# Antibody Fv variants against an actinomycete integrase

Target, integrase from Actinomycetes: MREDAMTGRPQGMSREDLLTLPVAVDLETGNRALGLGRSKGYALAKRGQYPCKVLRLGNAYRVVTADLLELLGLAA

Starting Fv, numbered sequentially along each chain: VH: QITLKESGPTLVKPTQTLTLTCTFSGFSVDEPGKNPSWIRQPPGKALEWLALISGKDFKQNNPSLKSRLTVTKDTSKNQVVLTMTNMDPVDTATYYCARSENGWTFDYWGQGTLVTVSS VL: DIQMTQSPSSLSTSVGDRVTITCRASQGISSELAWYQQKPGKAPKLLIYEASKLQSGVASRFSGSGSGTDFTFTISSLQPEDVATYFCQQNNDFPLTFGQGTKLEIK

Here is the predicted structure of the unmutated complex.
Amino acid sequence: MREDAMTGRPQGMSREDLLTLPVAVDLETGNRALGLGRSKGYALAKRGQYPCKVLRLGNAYRVVTADLLELLGLAA
Amino acid sequence: QITLKESGPTLVKPTQTLTLTCTFSGFSVDEPGKNPSWIRQPPGKALEWLALISGKDFKQNNPSLKSRLTVTKDTSKNQVVLTMTNMDPVDTATYYCARSENGWTFDYWGQGTLVTVSS
Amino acid sequence: DIQMTQSPSSLSTSVGDRVTITCRASQGISSELAWYQQKPGKAPKLLIYEASKLQSGVASRFSGSGSGTDFTFTISSLQPEDVATYFCQQNNDFPLTFGQGTKLEIK
Repeated sequence: MREDAMTGRPQGMSREDLLTLPVAVDLETGNRALGLGRSKGYALAKRGQYPCKVLRLGNAYRVVTADLLELLGLAA
Repeated sequence: QITLKESGPTLVKPTQTLTLTCTFSGFSVDEPGKNPSWIRQPPGKALEWLALISGKDFKQNNPSLKSRLTVTKDTSKNQVVLTMTNMDPVDTATYYCARSENGWTFDYWGQGTLVTVSS
Repeated sequence: DIQMTQSPSSLSTSVGDRVTITCRASQGISSELAWYQQKPGKAPKLLIYEASKLQSGVASRFSGSGSGTDFTFTISSLQPEDVATYFCQQNNDFPLTFGQGTKLEIK
């Protein structure tokens, strides 16, 4: 289990995992990458305050992988 | 030209709080893919990564230092600040600021500043 | 945490010789490994990233290979200015971790 330096939530994703994500991912995956809990992640997305770009497609949120990578300092 | 310069005290007493500032020029600390970071090296020992803050304010701290570390960014001054509480003689090290690039590797480093923790 | 173990810890060889240093990760890190050179009193310098990619401005005598857990750093023909400590760093998982270093000297 990899330790998370922010909130003690041991969910992280390795760089290897992050670079193999599809072009858009569900909110759970975005939350795991960012160390956000489910409730906090959903609230941020609903309020339009998610740390990176999110699309609302019907009743689901989709996190744009390119923007997630940019936030994490992985974009070139 | 890209430069990174550490500044702060070189001597602190045990239990005191260390505050180090890194001033960057040649790129913005808000620039995507350019990740200001702190690394330290005790004399004659291995490097230890301390913290990273991305251009978009994603933060990671080394969990071995727990709540002792805080990293903040001041975009208006193009600076990143490391705060480390409850200093101990084992924390004596050269402290480097660095720029982490894509892949979380460090392509530019400051010259480093030796911080000695002693009575 | 991923531990990085380098071998050998020190090495003394002659100008023109081929130098090989290894780095082993305690768990798989794909190709997420960098190599640095550090001269006494100086900050480290990045040489190799993604296990085998040469950083811009770095001499071509430096190379890297490997994936998974076992990595190799090579200097094809040692030059006098290559006297330094070399170390690896994994960049796959937080916390980012470094090897203990290999001190390279010319006899």

All structures and binding outcomes described here were computed, not measured.

## Candidate 1: light-chain glutamine in place of Ser30 and isoleucine in place of Glu32

The starting design had no reliable pose, so neither original residue had assignable contacts. The changes were expected to reduce affinity. The pose stayed uncertain, offering no explanation, and the start remained the current lead.

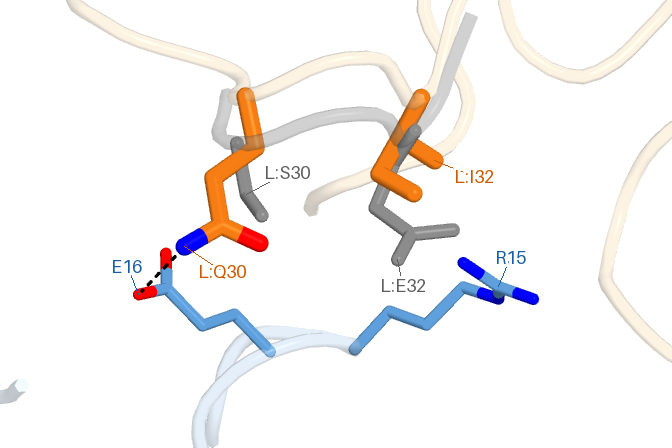
Light-chain Gln30 and Ile32 near target Arg15 and Glu16, with old side chains gray, new ones orange and target residues blue. In every panel, a dashed line is a polar contact in that particular model; the discussion ignores those that don't recur across predictions.

## Candidate 2: heavy-chain threonine in place of Ser54; light-chain tyrosine in place of Glu32

The partners of Ser54 and Glu32 were likewise unknown. This candidate was expected to be a much stronger binder and became the current lead.

In the now defined pose, Thr54 hydrogen-bonded to the target's Leu71 backbone and packed against Leu72 and Gly73. Tyr32 lay against target Arg15, Glu16 and Leu19. The added methyl group and aromatic ring may each have anchored a patch, but their effects were not separated.

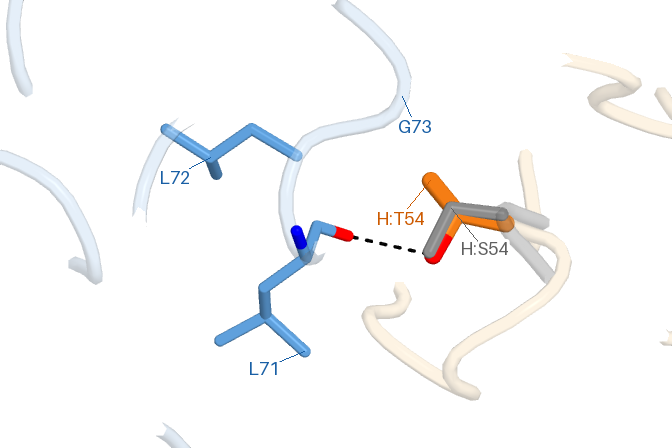
Heavy-chain threonine in place of Ser54, with target Leu71, Leu72 and Gly73.

## Candidate 3: light-chain histidine in place of Asn92

Asn92 hydrogen-bonded to the target backbone at Arg15 and Glu16. Histidine was expected to reduce affinity sharply. No dependable pose remained, perhaps because the ring fitted poorly where the smaller amide had approached the backbone.

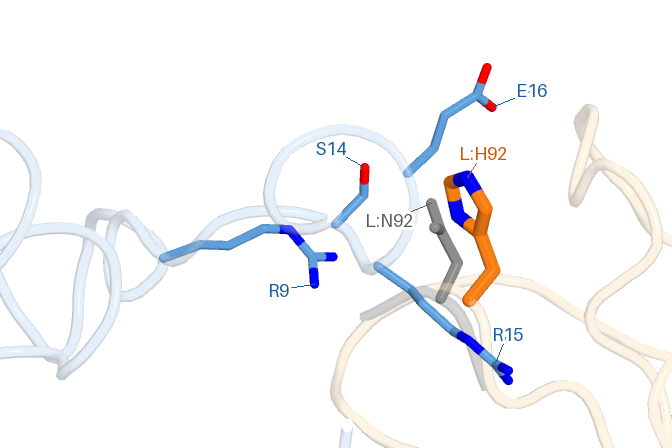
Light-chain histidine in place of Asn92, with target Ser14, Arg15 and Glu16.

## Candidate 4: heavy-chain tyrosines in place of Phe58 and Trp104; light-chain aspartate in place of Asn92

Phe58 touched target Leu34, Leu71 and Leu72. Trp104 contacted target Arg15 and Leu74 and hydrogen-bonded to the Leu72 backbone, while Asn92 made its backbone bonds. A far weaker binder was expected. The Fv could not be placed reliably, leaving the responsible change unclear.

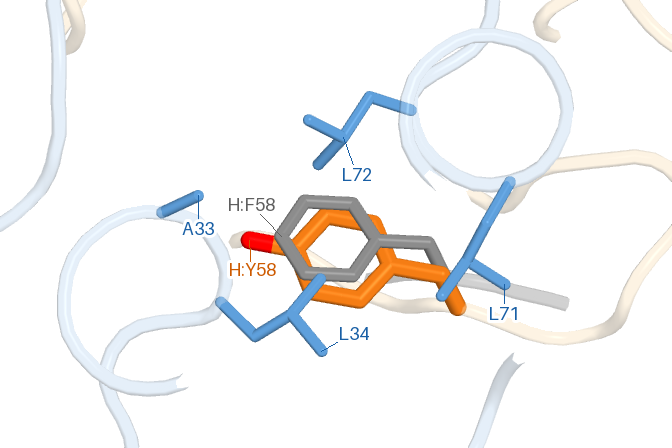
Heavy-chain tyrosine in place of Phe58, overlaid on the earlier pose beside target Leu34, Leu71 and Leu72.

## Candidate 5: heavy-chain tyrosine in place of Lys56 and valine in place of Asn102; light-chain aspartate in place of Glu50

Lys56 rested on target Glu70 and Leu71, Asn102 grazed target Arg15 and the C-terminal tail, and Glu50 formed a salt bridge with Arg15. The combination was expected to reduce affinity.

Tyr56 hydrogen-bonded to target Glu70, Val102 packed along the tail and Asp50 kept the bridge, but heavy-chain Thr54 lost target Gly73. Removing a positive charge beside Glu70 may have outweighed the gains.

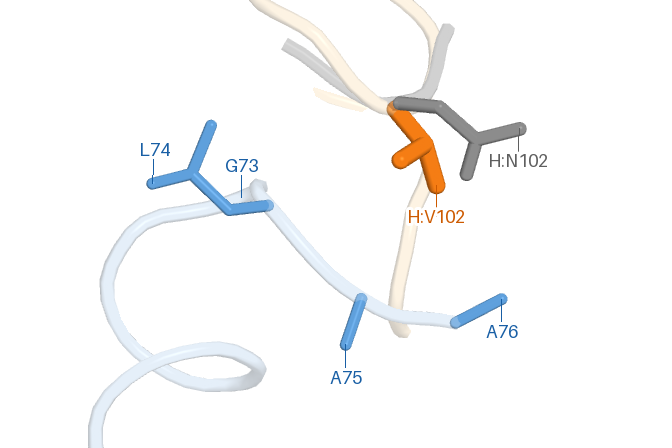
Heavy-chain valine in place of Asn102, with target Leu74, Ala75 and Ala76.

## Candidate 6: heavy-chain serine in place of Asn35; light-chain lysine in place of Glu50

Asn35 hydrogen-bonded to the target's Gly73 backbone, and Glu50 paired with target Arg15. This candidate was expected to bind more weakly. Ser35 only brushed Gly73, and Lys50 had no stable partner. Serine may have been too short, or lysine repelled by Arg15.

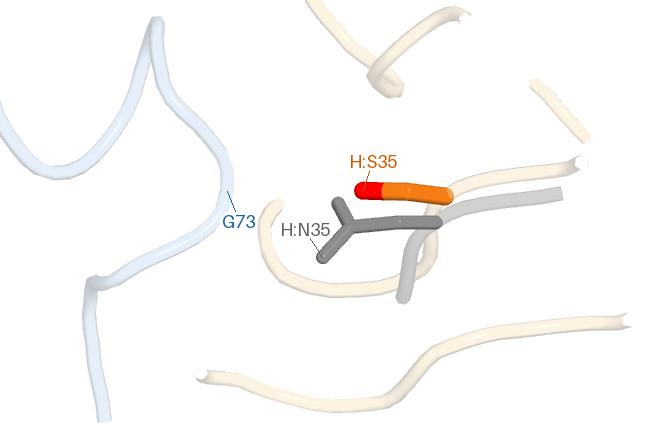
Heavy-chain serine in place of Asn35, with target Gly73.

## Candidate 7: light-chain aspartate in place of Asn91

Asn91 hydrogen-bonded to target Arg15. Aspartate was expected to enhance affinity and was carried forward. The bond became a salt bridge, and heavy-chain Pro32 gained contact with target Ala76. The likely benefit was complementary charge with almost no change in shape.

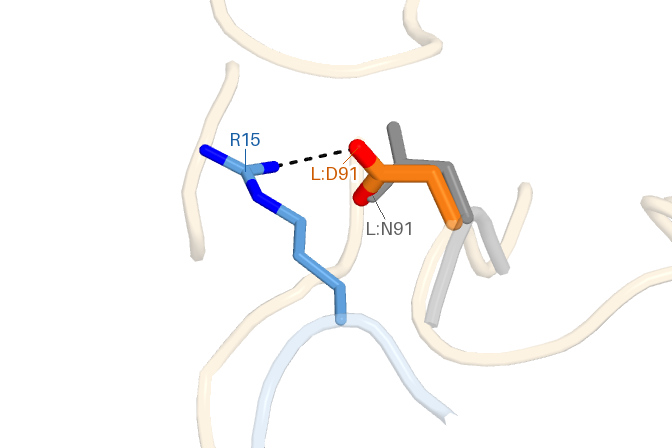
Light-chain aspartate in place of Asn91, with target Arg15.

## Candidate 8: heavy-chain serine in place of Thr54 and phenylalanine in place of Trp104

Both original residues combined packing with hydrogen bonds to the target backbone, at Leu71 and Leu72 respectively. Expected affinity fell steeply, and the pose became uncertain. Losing threonine's methyl group, tryptophan's broad ring and NH donor, or both plausibly loosened the fit.

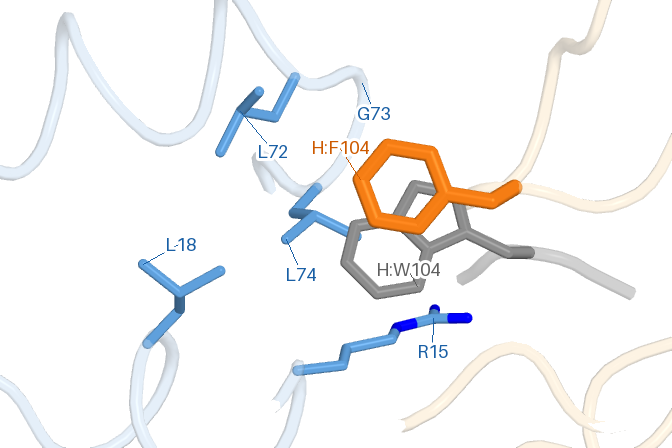
Heavy-chain phenylalanine in place of Trp104, with target Arg15, Leu72 and Leu74.

## Candidate 9: heavy-chain glycine in place of Asn102; light-chain valine in place of Tyr32

Asn102 skimmed target Arg15, whereas Tyr32 covered target Arg15, Glu16 and Leu19. The pair was expected to reduce affinity. Val32 reached only Arg15, a loss that may have outweighed a new backbone hydrogen bond between heavy-chain Gly103 and target Gly73.

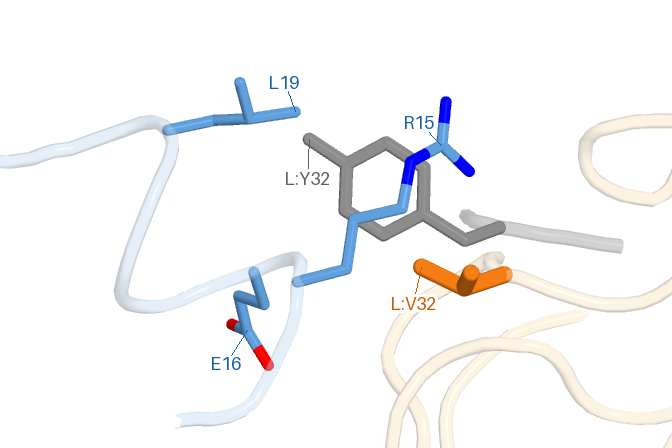
Light-chain valine in place of Tyr32, with target Arg15, Glu16 and Leu19.

## Candidate 10: heavy-chain methionine in place of Pro32 and valine in place of Thr54; light-chain tryptophan in place of Tyr32

Pro32 touched target Glu70 and Ala76, Thr54 bonded to target Leu71, and Tyr32 covered the Arg15 patch. This was expected to be a much weaker binder.

The pose shifted. Trp32 hydrogen-bonded to target Glu16, but Val54 lacked the hydroxyl for the Leu71 bond, and heavy-chain Asn35 lost target Gly73. Disrupted heavy-chain anchoring was a plausible cause.

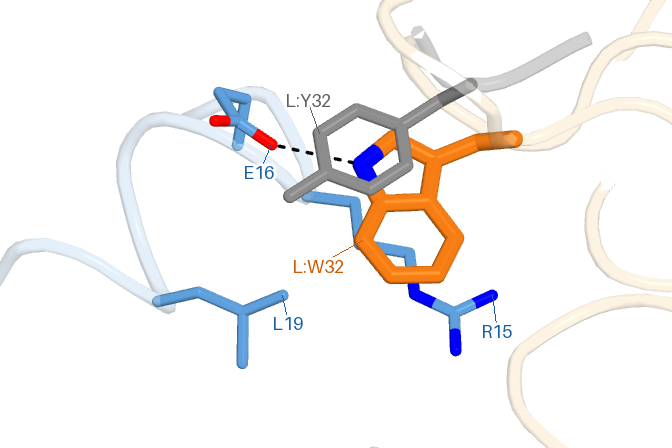
Light-chain tryptophan in place of Tyr32, with target Arg15, Glu16 and Leu19.

## Candidate 11: heavy-chain arginine in place of Lys56 and tyrosine in place of Thr105; light-chain valine in place of Ile29

Lys56 lay against target Glu70 and Leu71, while the other two had no persistent contacts. Together the changes were expected to enhance affinity, and all entered the current lead.

Arg56 kept the packing and formed salt bridges with target Asp67 and Glu70. Tyr105 grazed target Arg15, and Val29 stayed out of contact. Heavy-chain Asn102 and Gly103 gained tail contacts, and light-chain Asp91 packed against Arg15. Arginine's broad charged group probably helped, although it was not tested alone.

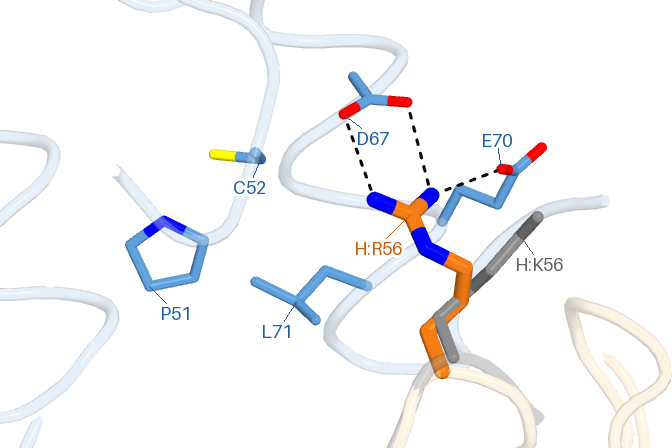
Heavy-chain arginine in place of Lys56, with target Asp67, Glu70 and Leu71.

## Candidate 12: light-chain leucine in place of Asn92

Asn92 still bonded to the target backbone at Arg15 and Glu16. Leucine was expected to give a weaker binder. It kept the main-chain bond to Arg15 and touched target Ser14 and Glu16, but this packing apparently could not replace the amide's bond to Glu16.

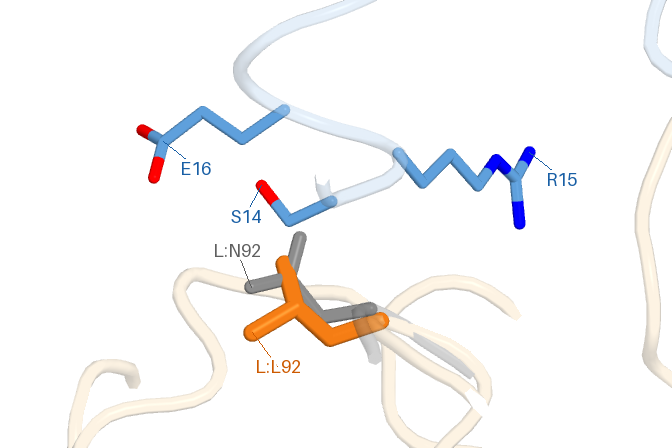
Light-chain leucine in place of Asn92, with target Ser14, Arg15 and Glu16.

## Candidate 13: heavy-chain tyrosine in place of Pro32, methionine in place of Asn102 and glutamate in place of Trp104

Pro32 contacted target Glu70, Asn102 held target Ala75 and Ala76, and Trp104 spanned target Arg15, Leu72 and Leu74. A large reduction in affinity was expected.

In a shifted pose, Tyr32 bonded to the target's Leu74 backbone, Met102 retained only Ala75, and Glu104 paired with target Arg9. Losing tryptophan's central contacts probably contributed.

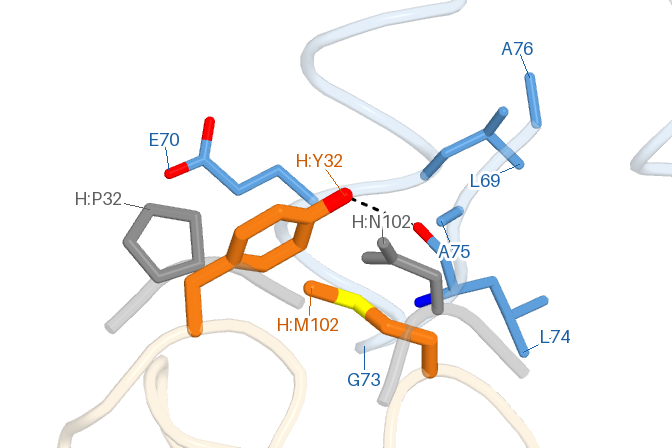
Heavy-chain tyrosine in place of Pro32 and methionine in place of Asn102, with target Glu70, Leu74 and Ala75.

## Candidate 14: heavy-chain threonine in place of Arg56; light-chain leucine in place of Asn92

Arg56 bridged target Asp67 and Glu70, and Asn92 held the target backbone. These changes were expected to reduce affinity greatly. Thr56 bonded to the target backbone at Glu70 and Leu71, and Leu92 behaved as before. Since leucine alone had cost less, the lost salt bridges likely mattered.

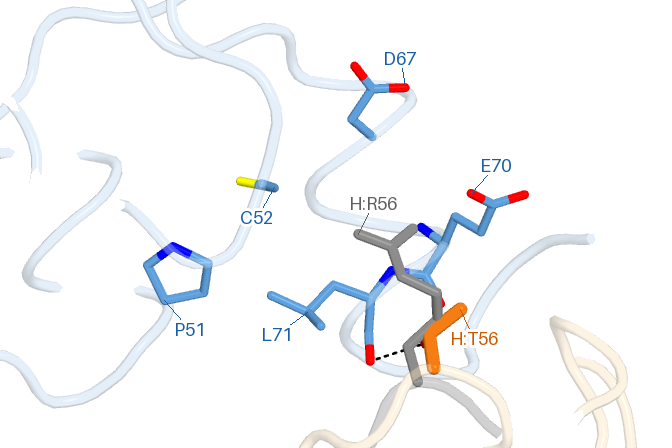
Heavy-chain threonine in place of Arg56, with target Asp67, Glu70 and Leu71.

## Candidate 15: light-chain arginine in place of Tyr32

Tyr32 lay across target Arg15, Glu16 and Leu19. A far weaker binder was expected. Arg32 touched only Arg15, bringing like charges together, so repulsion probably compounded the lost packing.

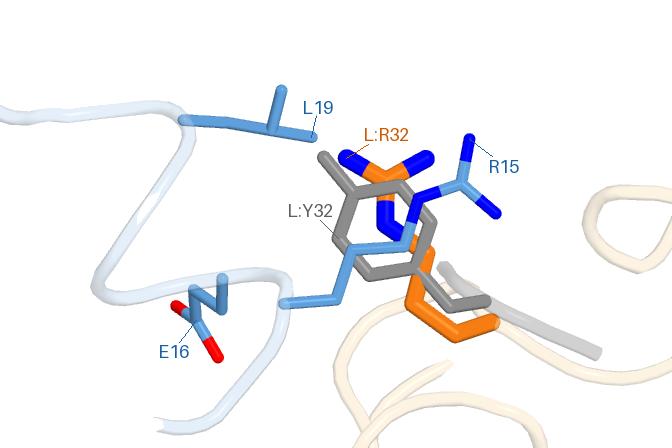
Light-chain arginine in place of Tyr32, with target Arg15, Glu16 and Leu19.

## Candidate 16: light-chain isoleucine in place of Glu50

Glu50 formed a salt bridge with target Arg15. Expected affinity was essentially unchanged, and the current lead was retained. Ile50 scarcely reached Arg15, suggesting that this bridge was dispensable, perhaps because light-chain Asp91 also supplied a countercharge.

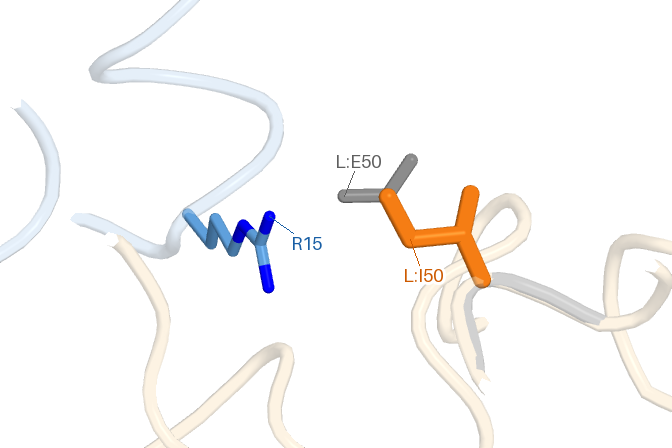
Light-chain isoleucine in place of Glu50, with target Arg15.

## The final design and what the predictions favored

Candidate 11 was best overall and was expected to be a much stronger binder than the start. It carried heavy-chain Thr54, Arg56 and Tyr105 and light-chain Val29, Tyr32 and Asp91.

Final Fv: VH: QITLKESGPTLVKPTQTLTLTCTFSGFSVDEPGKNPSWIRQPPGKALEWLALITGRDFKQNNPSLKSRLTVTKDTSKNQVVLTMTNMDPVDTATYYCARSENGWYFDYWGQGTLVTVSS VL: DIQMTQSPSSLSTSVGDRVTITCRASQGVSSYLAWYQQKPGKAPKLLIYEASKLQSGVASRFSGSGSGTDFTFTISSLQPEDVATYFCQQDNDFPLTFGQGTKLEIK

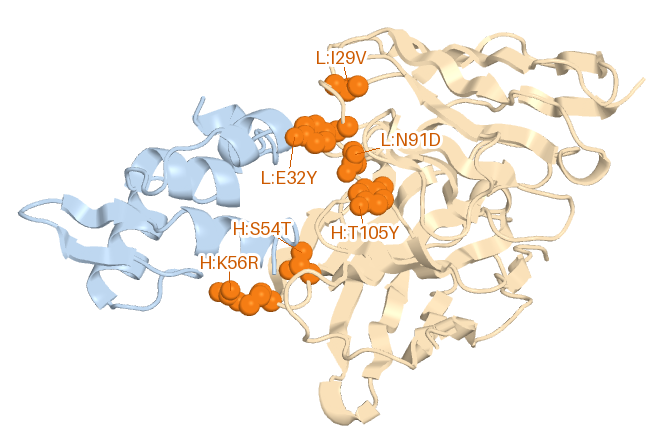
The final complex, with the target pale blue, the binder pale orange and side chains differing from the start as orange spheres.

Around target Arg15, Glu16 and Leu19, the predictions favored a light chain with tyrosine at 32 for broad packing, aspartate at 91 for charge pairing and asparagine at 92 for hydrogen bonding to the backbone. Light-chain position 50 tolerated losing its charge.

Along the target's C-terminal segment, they favored a heavy chain with arginine at 56 facing Asp67 and Glu70, and with Asn35 and Thr54 as polar partners for the backbone. Heavy-chain Phe58 covered the target's leucine patch and Trp104 linked both regions, although these heavy-chain positions were varied only in combinations.

The predictions disfavored positive charge near target Arg15, smaller replacements for the contacting aromatic residues, and nonpolar side chains at heavy-chain 54 or light-chain 92, where polar ones bonded to the target backbone.